# Side-chain recognition between a minibinder and the exodeoxyribonuclease 7 small subunit

The starting design was a helical minibinder of 91 residues, lying against the small subunit of exodeoxyribonuclease 7 from Alphaproteobacteria. The structures and the effects on binding described here all came from computation, not experiment.

Target: MTTKAKPVESMNFEDALEELENIIRNLETGKTSLEQSIESYERGISLKTHCETKLREARMKIEKITVGPNGTLSTEPLDQ

Starting design: MSEEERERRRRERREYIRRLKEIVAIFEGGEVSREKIREALRLLREIARTGIDSEEELEEAIDVAERLEKAIDRFLKEMERKIRRRYGRSQ

The binder's second helix covered target F13, E14 and L17. Its long third helix ran from target I65 past L55 and K48 to I24 and Y41, with salt bridges to target R59, K48 and E28 along the way. Each candidate carried mutations in the binder and was compared with the current lead, initially the starting design.

## 1. E66D/I72N/R84K

Binder E66 lay against target R59, I72 against target L55, and R84 hydrogen-bonded to target Y41. Against the current lead, E66D/I72N/R84K likely lost on binding. No reliable pose emerged, leaving the cause open, although a polar asparagine would be a poor partner for leucine.

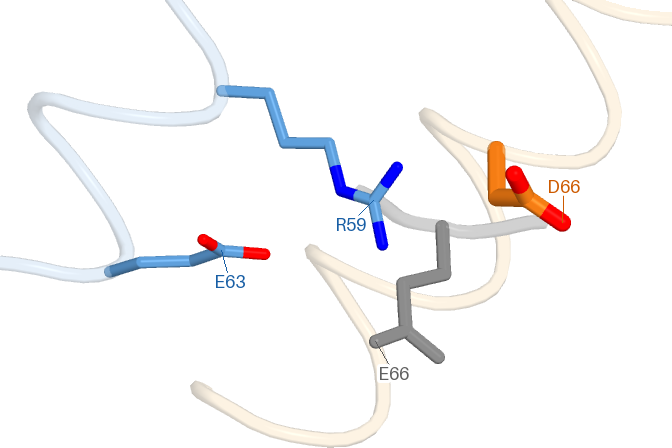
E66D beside target R59 and E63, with the old side chain gray, the new one orange and target residues blue. These views use one predicted model apiece and draw its polar contacts as dashes; a bond that most other predictions lack is treated as absent in the text.

## 2. K82R

Binder K82 rested on target I24 and formed a salt bridge with target E28. Predicted binding improved after K82R, which became the current lead. Arginine kept both partners, so the contacts did not explain the gain; its broad guanidinium group may have met the carboxylate more favorably.

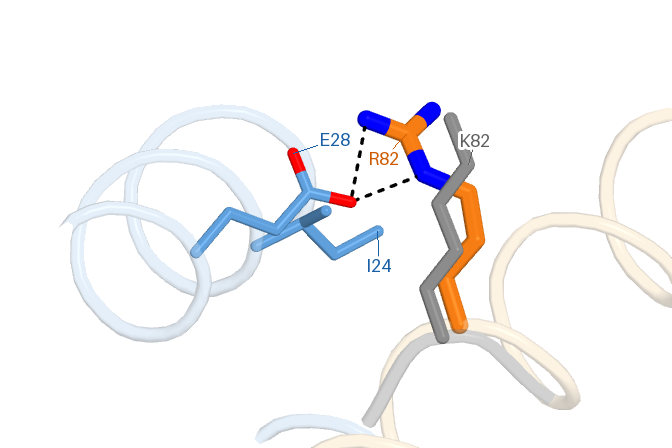
K82R with target I24 and E28.

## 3. Y87L

Binder Y87 leaned on target I38 and Y41. In the computational screen, Y87L was predicted to leave binding about the same, and it was not retained. Leucine kept target Y41 and exchanged I38 for S37, suggesting that an aromatic ring was dispensable here.

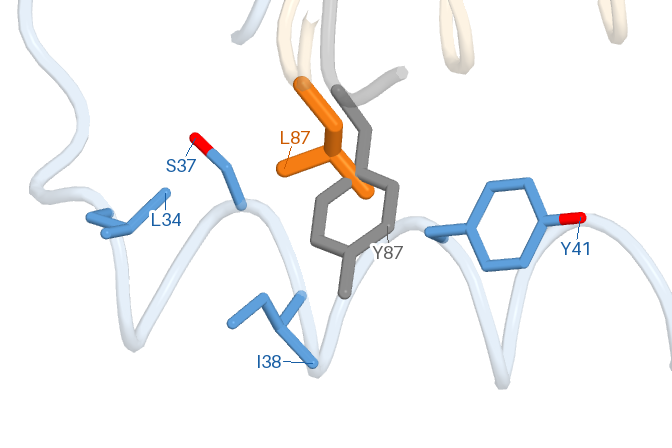
Y87L among target L34, S37, I38 and Y41.

## 4. L41Q

Binder L41 sat against target F13. With L41Q, the binder's modelled hold loosened, and the current lead stood. Glutamine still reached target F13, but binder L44 lost target A58. Burying a polar amide beside the phenyl ring probably cost more than the contact returned.

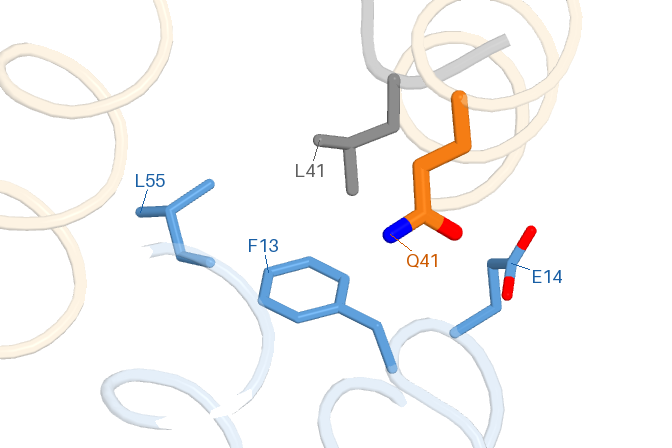
L41Q near target F13, E14 and L55.

## 5. K77S/E80S/I83V

Binder K77 grazed target K48, while E80 formed a salt bridge with that lysine and touched target I45. Binder I83 nestled among target I24, L27, Y41 and G44. The K77S/E80S/I83V variant's predicted engagement faded sharply. It had no dependable pose, but losing an ion pair while underfilling a hydrophobic pocket could account for the drop.

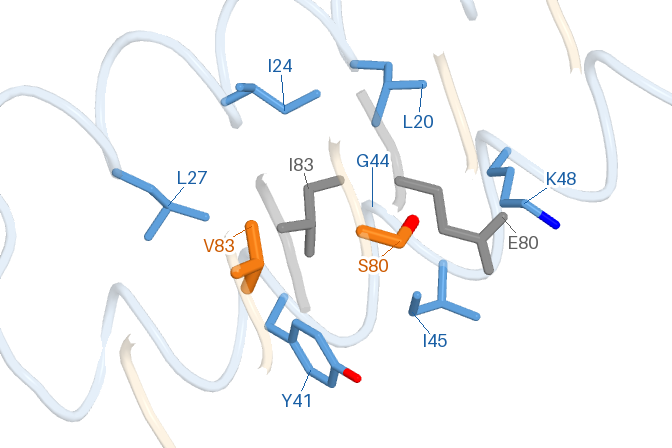
I83V and E80S with target I24, L27, Y41, I45 and K48.

## 6. A61I/F75M/I83R

Binder A61 just reached target I62, F75 skimmed target L17 and E21, and I83 occupied the pocket between target I24 and Y41. Against the current lead, A61I/F75M/I83R likely lost on binding by a wide margin. The complex could not be modelled with confidence. A charge in that nonpolar pocket was a plausible cause, though it was never tested alone.

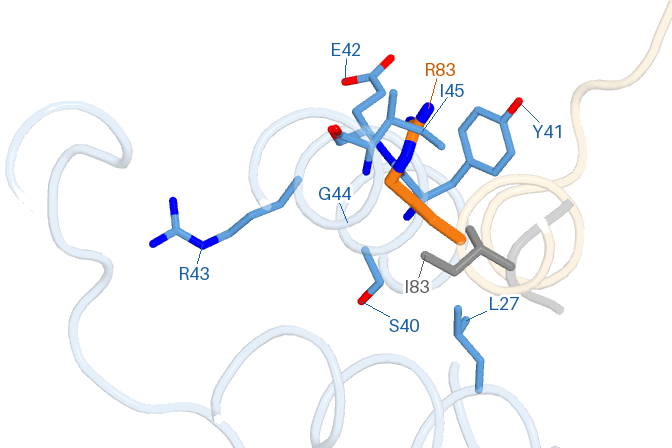
I83R, laid onto the earlier design's pose, near target L27, Y41, G44 and I45.

## 7. S54T

Binder S54, in a loop, brushed target L73. Predicted binding was essentially unchanged after S54T, and serine stayed. Binder I52 gained contact with target L73, but threonine itself remained peripheral, probably too exposed for its extra methyl group to matter.

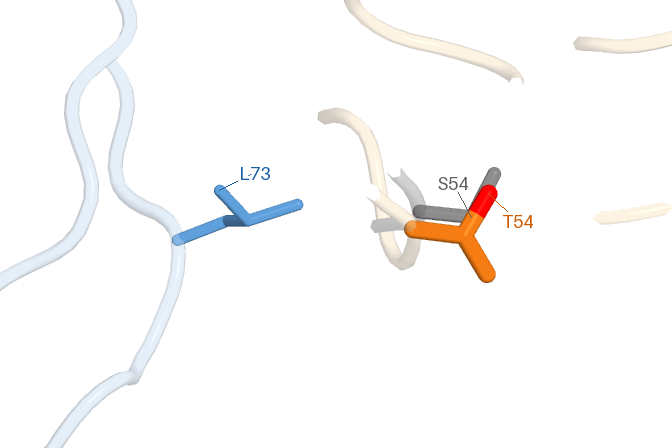
S54T beside target L73.

## 8. L44K/I62R/I83L

Binder L44 covered target A58 and I62, the binder's own I62 grazed target I62 and E63, and I83 filled the pocket beside target Y41. L44K/I62R/I83L was predicted to strengthen binding and became the current lead.

Binder K44 kept only target I62, R62 barely reached target L78, and L83 retained target I24, Y41 and G44. Binder R45 also lost a salt bridge to target E14. These sparser contacts did not explain the gain, though leucine preserved the hydrophobic filling of the pocket.

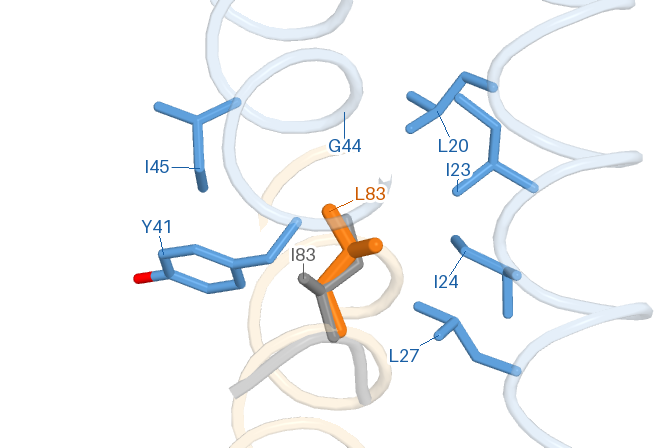
I83L among target I24, L27, Y41 and G44.

## 9. K44I/S54N/F75Y

Binder K44 touched target I62, S54 had no stable partner, and F75 lay on target L17. With K44I/S54N/F75Y, the modelled hold tightened, and all three were carried forward.

Isoleucine restored contact with target A58, tyrosine added a hydrogen bond to target E21, and asparagine brushed target V67. Nearby, binder I47 gained target I62. Better nonpolar packing and the new hydroxyl group could both have contributed.

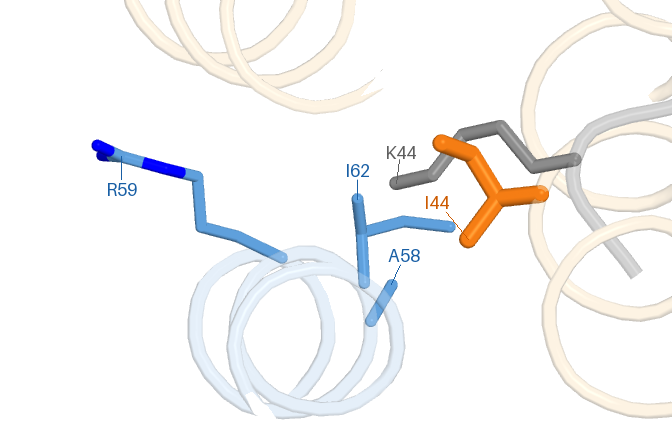
K44I with target A58, R59 and I62.

## 10. R38N/Y87L/R89L

Binder R38 lay against target E14, Y87 touched target I38 and Y41, and R89 had no lasting contact. The R38N/Y87L/R89L variant's predicted engagement intensified, making it the current lead.

Binder N38 kept target E14, L87 met target S37 and Y41, and L89 joined it on that tyrosine. Since Y87L alone had been neutral earlier, the added cover from L89 was an attractive explanation, but R38N could not be excluded.

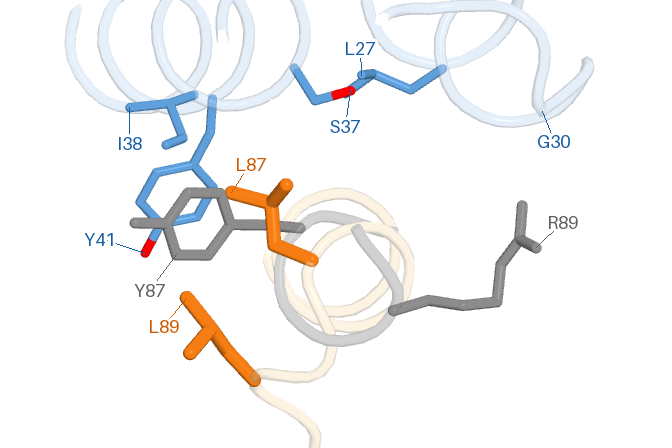
Y87L and R89L near target S37, I38 and Y41.

## 11. A48V

Binder A48 lightly touched target K61, I62 and I65. Against the current lead, A48V likely tied on binding, so alanine remained. Valine pressed more fully on target K61 and I62, but extra contact at this spot apparently added little.

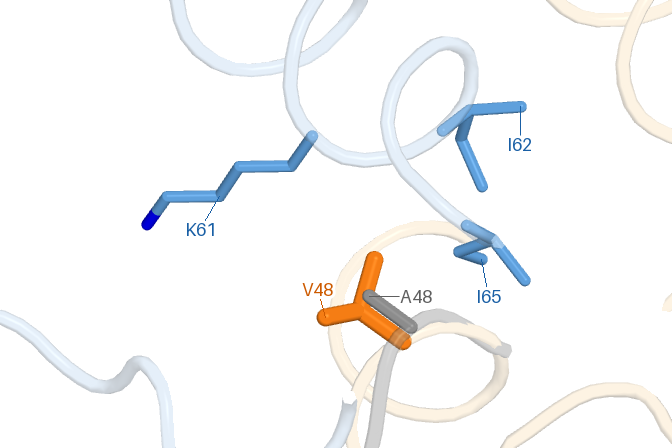
A48V facing target K61, I62 and I65.

## 12. L41T/I44W/M79I

Binder L41 contacted target F13, I44 covered target A58 and I62, and M79 spanned target L17, L20, E21 and I24. Predicted binding was greatly reduced after L41T/I44W/M79I, and the candidate was dropped.

Threonine hydrogen-bonded to target E14 and tryptophan to the backbone of target A58. However, I79 kept only target L20, and binder I47 and A65 lost target I62. The new bonds probably could not offset the loss of methionine's reach and the crowding from the indole.

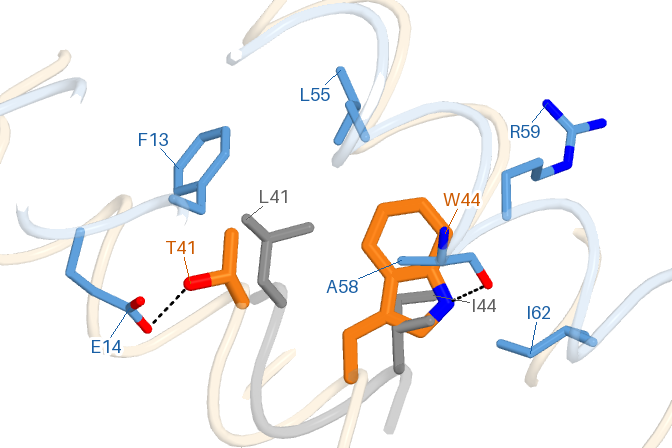
I44W and L41T near target F13, E14, A58 and I62.

## 13. L41Y/I52L/L76Q

Binder L41 rested on target F13, I52 on target I65, and L76 on target K48, C51 and E52. L41Y/I52L/L76Q was predicted to weaken binding severely and was discarded.

Tyrosine extended to target K54 and L55, but L52 scarcely met target I65 and Q76 kept only target K48. Binder M79 also lost target L17. A bulky ring may have shifted the helices while the other two mutations thinned the hydrophobic seam.

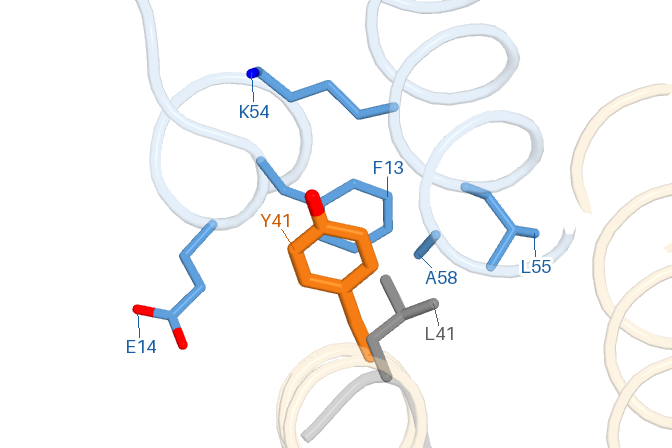
L41Y with target F13, K54 and L55.

## 14. A48T/D53Y/L89R

Binder A48 skimmed target K61, I62 and I65, D53 grazed target V67, and L89 lay on target Y41. With A48T/D53Y/L89R, the modelled hold loosened, so the current lead stayed. Binder T48 and Y53 made only glancing contacts, and R89 found no steady partner. Uncovering target Y41 was a likely contributor, consistent with candidate 10.

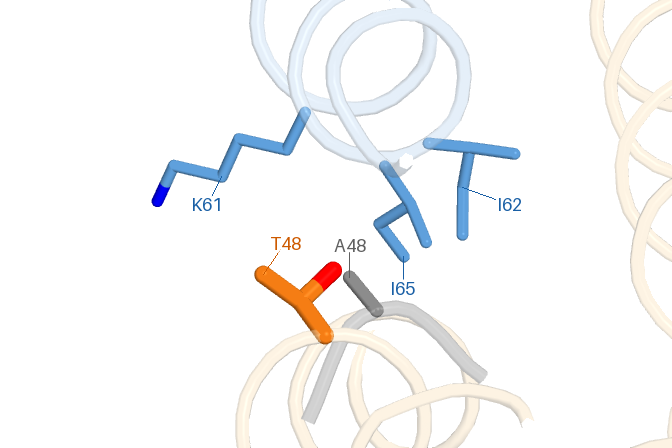
A48T beside target K61, I62 and I65.

## 15. E66L/R84E/L87P

Binder E66 touched target R59, R84 touched target Y41, and L87 met target S37 and Y41. The E66L/R84E/L87P variant's predicted engagement remained steady, and it was not adopted. Binder L66 and E84 kept their partners, while proline made no stable contact. Unless opposing effects cancelled, neither charge nor the packing at position 87 was essential.

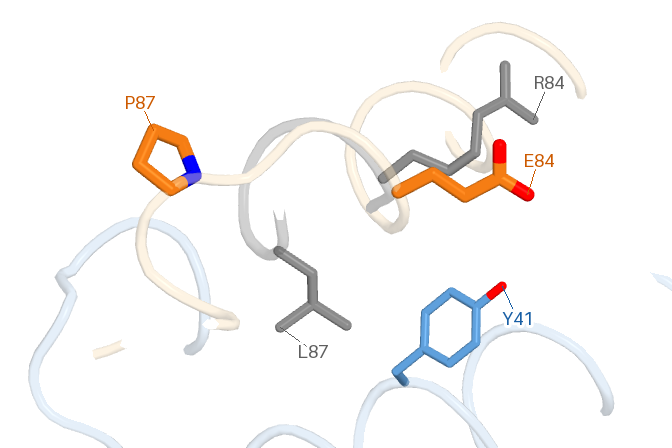
L87P and R84E near target Y41, with the old binder laid onto the new pose.

## 16. E69Y/R84I/L89V

Binder E69 lay on target L55 and formed salt bridges with target R56 and R59; R84 and L89 both touched target Y41. Against the current lead, E69Y/R84I/L89V likely lost heavily on binding.

Tyrosine hydrogen-bonded to the target backbone at A58 and R59 but gave up the salt bridges. Binder I84 kept target Y41, V89 fell short of it, and I44, I47 and I52 each lost a nonpolar partner. Replacing the carboxylate with a large ring probably unsettled this region.

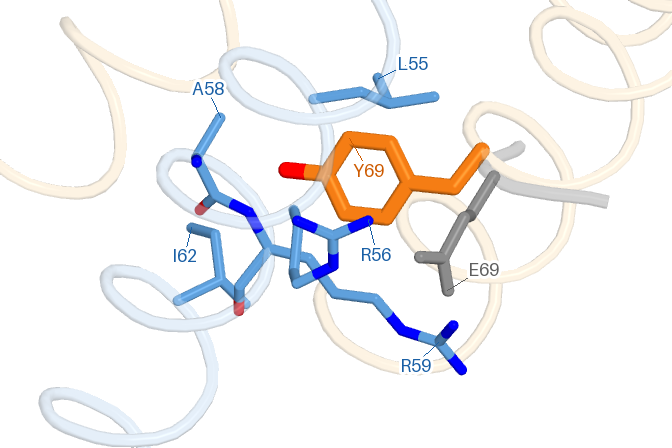
E69Y among target L55, R56, A58 and R59.

## 17. D73N

Binder D73 sat close to the like charge of target E52. Predicted binding was about the same after D73N, and aspartate was kept. Asparagine removed the charge and only brushed target E52 and L55, suggesting that the repulsion had been mild, perhaps screened by solvent.

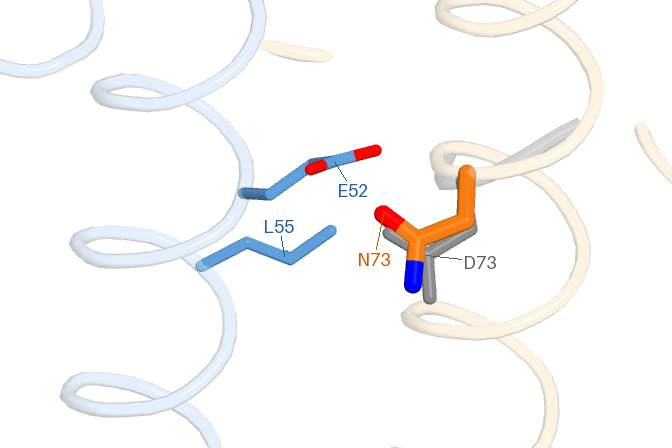
D73N near target E52 and L55.

## 18. R34E/T50R/L58T

Binder R34 lay across target L17 and E18 and formed a salt bridge with target E21. Binder T50 grazed target L73, and L58 covered target I65 and V67. R34E/T50R/L58T was predicted to weaken binding and was set aside.

Binder E34 placed negative charge beside target E18 and E21, R50 had no regular partner, and T58 barely reached target I65 and V67. Repulsion and lost packing were both plausible causes.

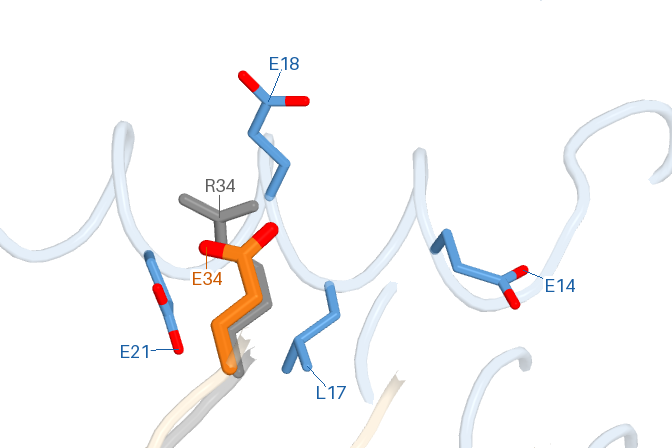
R34E facing target E14, L17, E18 and E21.

## The resulting design

Candidate 10 was the best overall, with a confidently modelled interface and predicted binding far better than that of the starting design. It carried R38N/L44I/S54N/I62R/F75Y/K82R/I83L/Y87L/R89L. In this complex, binder R62 formed a salt bridge with target E63 and hydrogen bonds to the target backbone at E63 and I65.

Final design: MSEEERERRRRERREYIRRLKEIVAIFEGGEVSREKINEALRLIREIARTGIDNEEELEEARDVAERLEKAIDRYLKEMERRLRRRLGLSQ

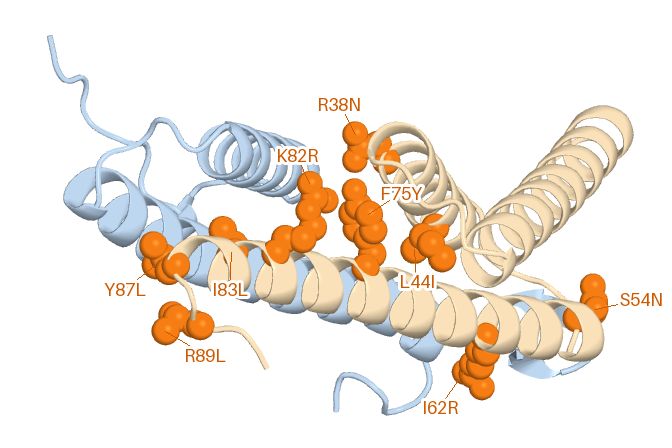
The final complex, with the target pale blue, the binder pale orange and side chains that differ from the start as orange spheres.

## What the target asked of a binder

The predictions favored a continuous seam of medium-sized hydrophobic side chains. Binder L41 covered target F13, I44 covered target A58 and I62, I52 and L58 met target I65, and L76 lay on target C51. Further along, flexible binder M79 reached from target L17 to I24, L83 filled the pocket beside target G44, and L89 covered target Y41.

Around this seam, they favored complementary polar groups: binder R34 and Y75 at target E21, R82 at target E28, E69 at target R56 and R59, and E80 at target K48. Only K82R and L41Q showed an effect in isolation, so the other preferences were inferred from combined mutations and contacts. Binder positions 48, 54, 73 and 87 tolerated modest changes.

The predictions disfavored candidates with polar residues at binder positions 41, 58, 72 or 76, large rings at 41, 44 or 69, valine or arginine at 83, or an acid at 34. New hydrogen bonds did not rescue candidates that gave up hydrophobic packing.